A site that mixes exposed hydrocarbon with charged groups poses a double problem: a binder must cover the nonpolar surface while compensating every polar group it takes away from water. The site on this Burkholderia adhesin was of that kind, with tyrosines, leucines and arginines spread over strands and neighboring loops. The binder was a nanobody. All structures and outcomes here were predicted computationally, and none was verified by experiment.

Target sequence: MSKTIFGDADNDHVTLNTATTIGLRSAYADFEKSEQDINNFEVSIYERKASNGEGVDGKDVIGVSFTAKLIPGMKGLGNANRLGKSINYVISPENGEILAIYLAR

Starting nanobody: EVQLVESGGGVVQPGRSLRLSCAASGFTIGDYSMHWVRQAPGKGLEWIGNINLFGGTNLNPSLKSLVTISRDDSTNTLYLQMNSLRAEDTAIYYCARLDGSSAGFDYWGKGTLVTVSS

Co-folded model of the target and the binder:
Amino acid sequence: MSKTIFGDADNDHVTLNTATTIGLRSAYADFEKSEQDINNFEVSIYERKASNGEGVDGKDVIGVSFTAKLIPGMKGLGNANRLGKSINYVISPENGEILAIYLAR
Amino acid sequence: EVQLVESGGGVVQPGRSLRLSCAASGFTIGDYSMHWVRQAPGKGLEWIGNINLFGGTNLNPSLKSLVTISRDDSTNTLYLQMNSLRAEDTAIYYCARLDGSSAGFDYWGKGTLVTVSS
């Protein structure tokens, strides 16, 4: 099965609402301050619902993660951080504002 | 007091599957990036993977097809599912918490031993 850049072959696009789009722009602008090479990262967008116990402080949030890529074949604890330090952004689903920033893989 | 306690290790035959657990106390597991790390006899530490605070997982590419990481927020427990076990998977398996502010691991469990042997 061939994968697209969006996962399974059945997906050829994604649609983002306005808050997610604003939040992604804001997160990327903040990520740029870290002066890390974006080519060493993958970006993931998450929906976290309070109704599923997944929210933050009992509220729905959008998550935007810049995750440092792993070096193929490299072992050891350093592989998790070799290409950079991951940054996670908690985004308001109502207006796209950054609510919190977490450094972590 | 923050504690991480691994369990589920033991002696298993090659080709079998095993699920390890990491019970966390003193903090909410879903607020942190939680990691699995292993150390085979006479070897250095090998990072297995993580689950981030949003539930996304990243896995060591050399192990990606063999392991799955999950968590259960209601029981505050982290899991490592291992499939098609081989002798080289014999190791002590640790869970660890990543400190969000320093980006280093601040708490580790004592580990659980998995021995893959006929």

Positions are counted sequentially along each chain, not by an antibody numbering scheme. In the starting model, F54 of the binder's CDR2 lay among target Y46, R48, G63, N88, Y89 and V90. Binder V37, L45, W47, F105 and W108 gathered around target L77, while binder S33 and N50 hydrogen-bonded to the backbone of target R105. Each trial made substitutions in the parent sequence, meaning the best nanobody up to that point.

Trial 1 combined G to D at position 56, L to R at position 98 and G to Y at position 100, and was disfavored by the calculation. In the parent sequence, L98 of CDR3 rested on target A104, while G56 and G100 grazed target Y46 and L103, respectively. The variant could not be placed reliably. An arginine near target R105 may have been repelled, but its effect was not isolated.

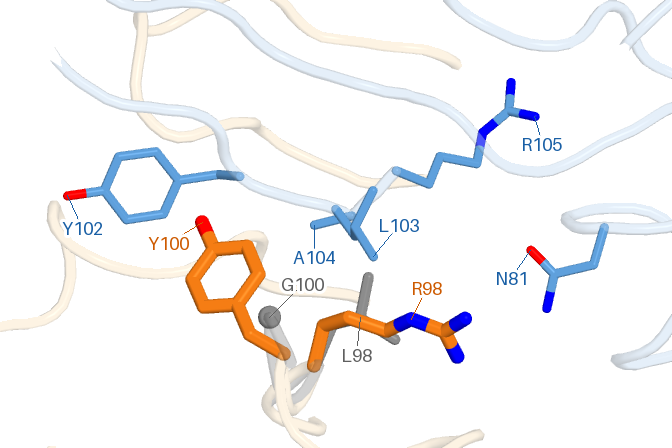
G to Y at position 100 and L to R at position 98, overlaid on the parent pose, with old side chains gray, new ones orange and target N81 and Y102 to R105 blue. Only one of the repeated predictions is pictured each time, with dashes for its possible hydrogen bonds; the text follows the consensus of the predictions, so the two can differ.

Trial 2, L to Y at position 98 with S to I at position 101, was predicted to bind more weakly. S101 in CDR3 had no stable target partner, so crowding where L98 had met target A104 was a plausible cause, though no dependable pose emerged to show it.

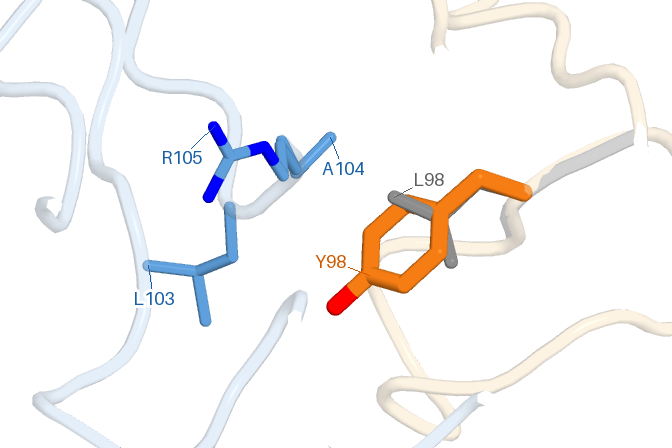
L to Y at position 98, overlaid on the parent pose beside target L103, A104 and R105.

Trial 3 made a single substitution, G to V at position 56, and the calculation disfavored it. This CDR2 glycine had only brushed target Y46, and the valine's contacts were uncertain. A branched side chain may have lacked room or strained a backbone shape that glycine adopts easily.

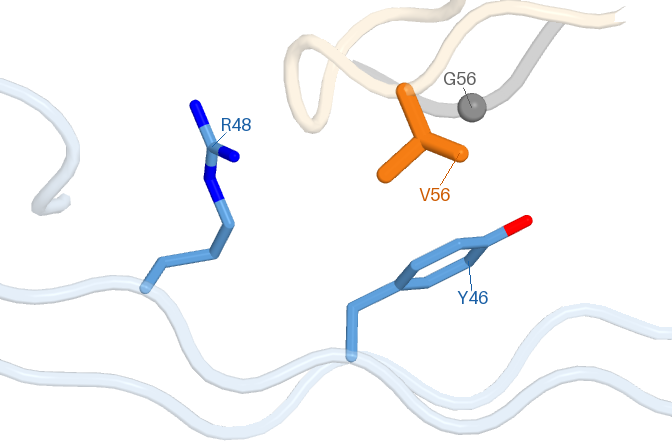
G to V at position 56, near target Y46 and R48.

In trial 4, N to S at position 52 and L to G at position 59 weakened predicted binding. Within CDR2, N52 had hydrogen-bonded to target Y46, and L59 had skimmed target L70. The variant's placement was unresolved, but serine's shorter reach or glycine's flexibility could have been responsible.

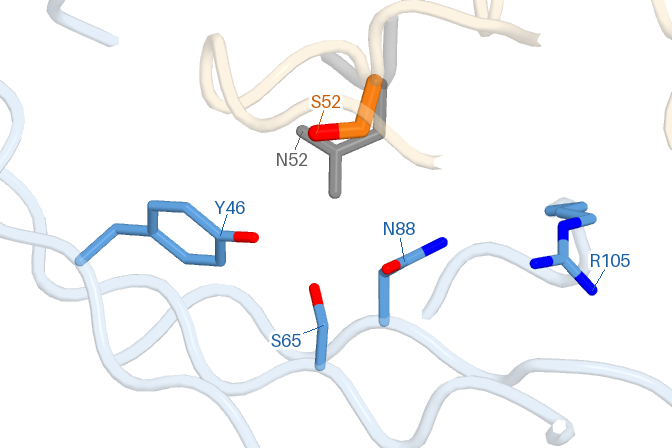
N to S at position 52, overlaid on the parent pose with target Y46, S65, N88 and R105.

Trial 5, F to H at position 54, was also predicted to bind more weakly. The phenyl ring had filled the patch around target Y46, R48 and V90. Histidine, smaller and more polar, gave no trustworthy pose and probably covered that surface less well.

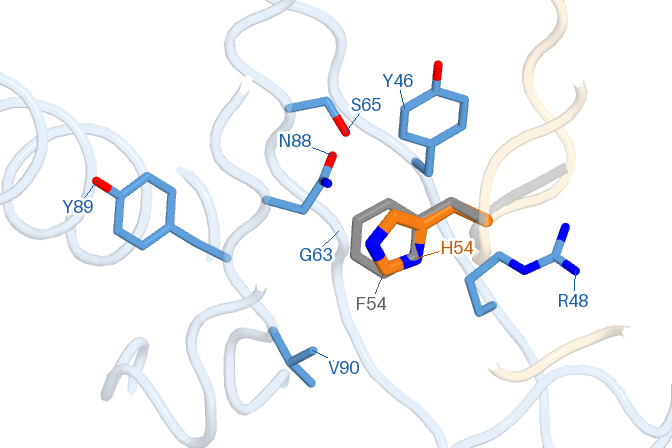
F to H at position 54, overlaid on the parent pose among target Y46, R48, N88 and V90.

Trial 6 changed L to I at position 59 and left predicted binding about the same. Either isomer made only glancing contact with target L70, and the parent sequence kept its leucine.

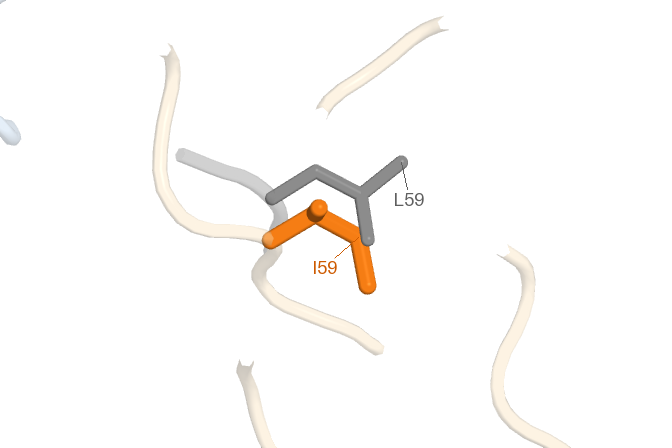
L to I at position 59, with no target residue close enough to draw.

Trial 7 paired G to N at position 55 with D to Y at position 99 and was disfavored by the calculation. Binder G55 had grazed target R48, D99 had no consistent partner, and the variant lacked a reliable pose. The contacts did not explain the loss.

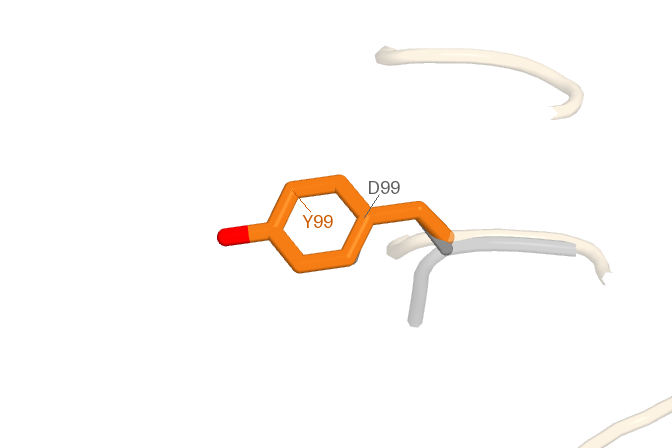
D to Y at position 99, overlaid on the parent pose, with no target residue near enough to draw.

In trial 8, G to A at position 55 made no appreciable difference to predicted binding. Alanine brushed target R48 just as glycine had, suggesting room for a methyl group in this part of CDR2. The substitution was not carried forward.

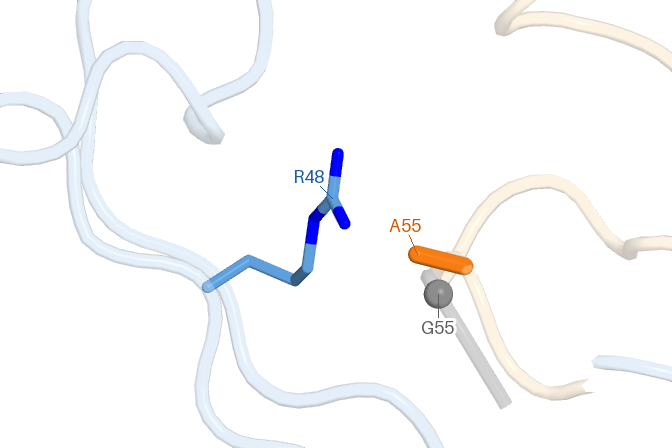
G to A at position 55, beside target R48.

Trial 9, L to T at position 53 with D to Y at position 99, was predicted to bind more weakly. L53 in CDR2 had leaned on target Y102, and threonine offers an aromatic ring less hydrocarbon. The new pose was uncertain, however, and the tyrosine shared with trial 7 could equally have been the cause.

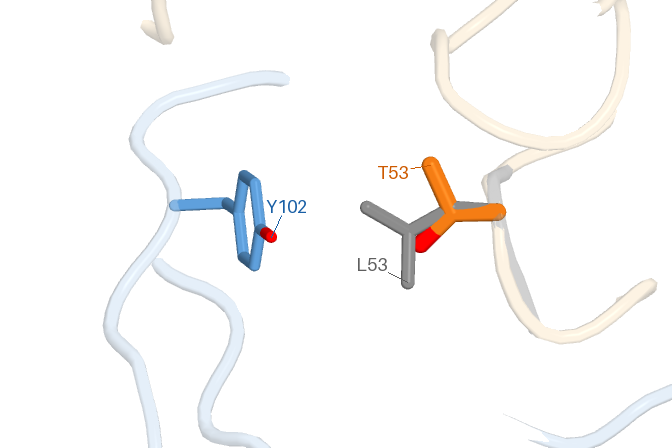
L to T at position 53, overlaid on the parent pose next to target Y102.

Trial 10 introduced N to D at position 58 and G to Q at position 100, and the calculation favored it. Where N58 of CDR2 had simply rested against target R105, the similarly sized but negative aspartate formed a salt bridge. In CDR3, Q100 replaced glycine's faint contact by lying against target Y102 and making a hydrogen bond from its backbone to that of target L103. Either could have supplied the gain, and both entered the parent sequence.

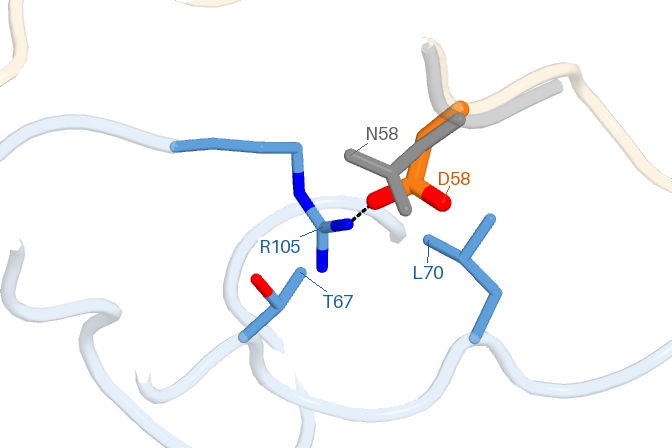
N to D at position 58, with target T67, L70 and R105.

In trial 11, F to Y at position 54 was strongly disfavored by the calculation. One added hydroxyl left the nanobody without a dependable pose. The phenyl ring's niche among target Y46, R48 and V90 presumably offered that group too little space or no hydrogen-bond partner.

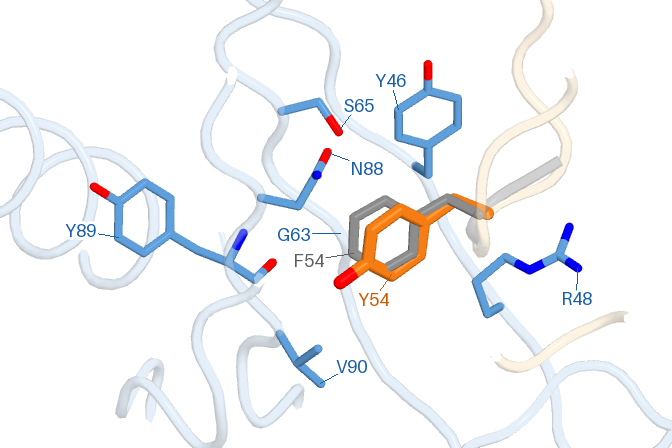
F to Y at position 54, overlaid on the parent pose among target Y46, R48, G63 and V90.

Trial 12 combined N to W at position 50, L to S at position 53 and F to Q at position 54, and was predicted to bind far more weakly. Binder N50 had bonded to the backbone of target R105, L53 had covered target N88 and Y102, and F54 had filled its niche. No reliable pose remained. Losing the ring was a likely contributor, given trials 5 and 11, but was not separated from the other substitutions.

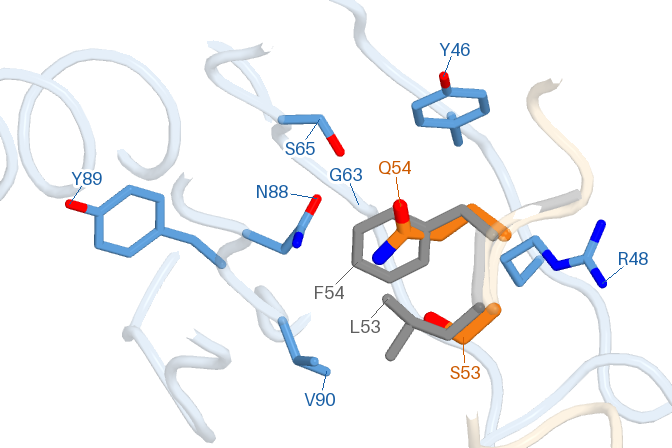
F to Q at position 54 and L to S at position 53, overlaid on the parent pose with target Y46, R48, N88 and V90.

Trial 13, D to Y at position 31, was predicted to bind more tightly. The CDR1 aspartate had made no lasting contact, whereas tyrosine lay against target V56 and hydrogen-bonded to the backbone of target D57. Its length apparently bridged the gap to this loop, bringing both a nonpolar face and a hydroxyl. Y31 joined the parent sequence.

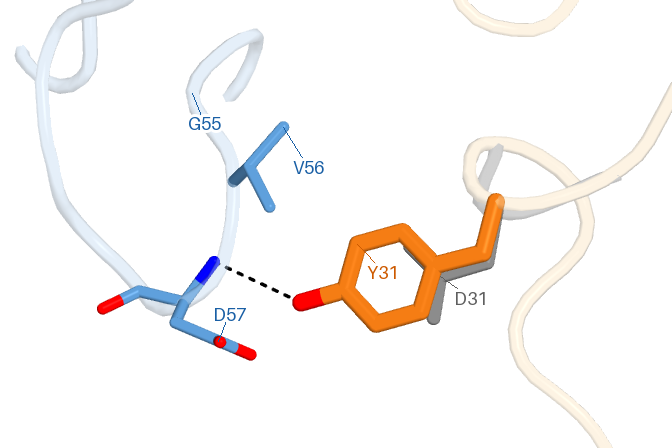
D to Y at position 31, beside target G55, V56 and D57.

In trial 14, G to S at position 56 and F to W at position 105 lowered predicted affinity. Binder S56 touched and hydrogen-bonded to target Y46, but binder N52 lost its bond to that tyrosine, so one bond merely replaced another. Binder W105 met target L77 as phenylalanine had, and the framework gained contacts with target A80 and P72. These changes did not clearly account for the decline.

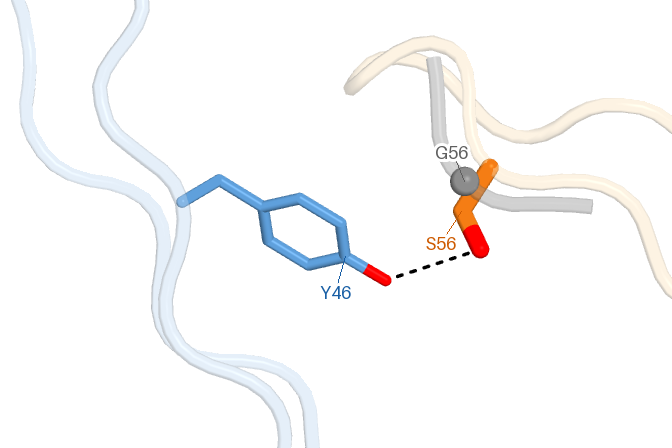
G to S at position 56, next to target Y46.

Trial 15 joined G to N at position 55 with D to E at position 99, and the calculation disfavored it. Before and after, these positions only skimmed target R48 and A104, respectively. The cost may have been indirect: binder N52 and Q100 lost their hydrogen bonds to target Y46 and L103, although binder S102 gained one to the L103 backbone.

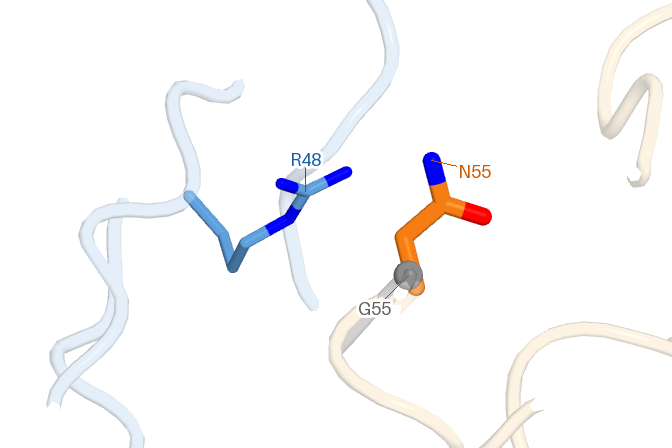
G to N at position 55, near target R48.

Trial 16 made three substitutions, H to D at position 35, L to E at position 98 and G to D at position 104, and was predicted to bind far more tightly. Binder L98 had rested on target A104 and R105; E98 stayed against R105 and hydrogen-bonded to its backbone, while binder S33 lost its own bond there. Binder D104 newly grazed that arginine, and position 35 in CDR1 still had no stable target partner.

Elsewhere, binder D58 gained a salt bridge to target R82, N52 a hydrogen bond to target S65 and F54 contact with target Y89, while binder W47 let go of target K75 and L77. Added negative charge probably suited the nearby arginines, but no single substitution could be credited. All three were kept.

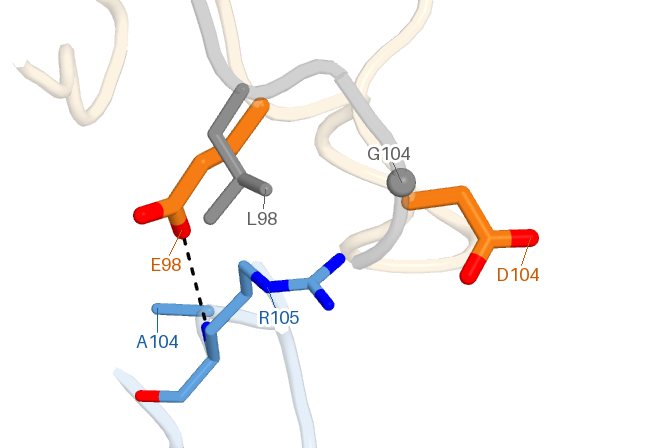
L to E at position 98 and G to D at position 104, with target A104 and R105.

Trial 17, F to W at position 54 with A to Q at position 103, was heavily disfavored by the calculation. Tryptophan reached target V61 and hydrogen-bonded to target S65, but gave up target N88 and Y89, and binder N52 lost its S65 bond. Binder Q103 traded alanine's contact with target L103 for target K85 and bonded to the backbone of target A104. The larger ring may have fitted poorly, though the glutamine could also have contributed.

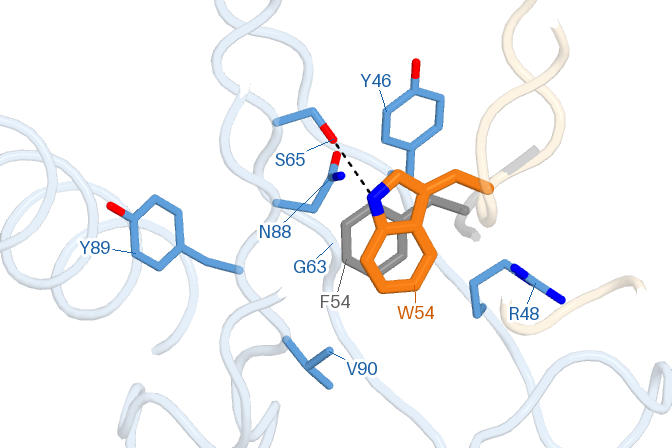
F to W at position 54, among target Y46, R48, S65, N88 and Y89.

The best design overall came from trial 16 and was predicted, with a confidently modelled interface, to bind far more tightly than the start. It carried Y31, D35, D58, E98, Q100 and D104.

Final nanobody: EVQLVESGGGVVQPGRSLRLSCAASGFTIGYYSMDWVRQAPGKGLEWIGNINLFGGTDLNPSLKSLVTISRDDSTNTLYLQMNSLRAEDTAIYYCAREDQSSADFDYWGKGTLVTVSS

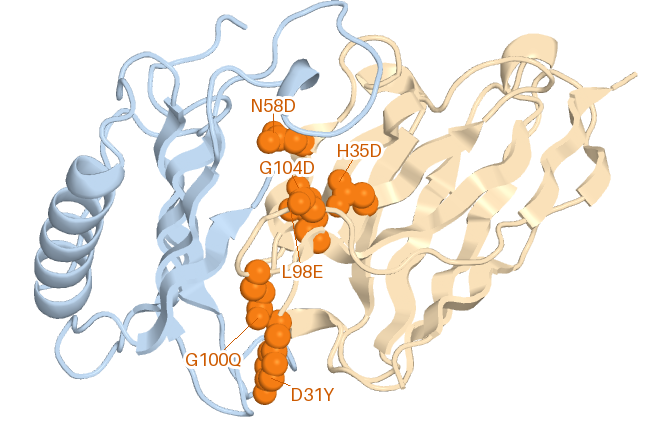
The final complex, with the target pale blue, the binder pale orange and side chains that differ from the start as orange spheres.

For this target, the predictions favored a binder with two nonpolar anchors: F54 and L53 on the target's strands, and V37, L45, W47, P61 and F105 over the target's loop leucines, L70 and L77. Around these they favored acidic side chains at binder positions 58 and 98, facing target R82 and R105, although those were tested only alongside other substitutions. Side chains that combined surface contact with a hydrogen bond to the target's backbone, as binder Y31 and Q100 did, completed the interface, together with the bond from N52 to target S65.

The predictions argued most clearly against replacing phenylalanine at binder position 54, even with another aromatic residue. They also disfavored every variant that replaced glycine at 56, put a small polar residue at 53 or put arginine or tyrosine at 98, and they did not reliably reward a new hydrogen bond that displaced an existing one.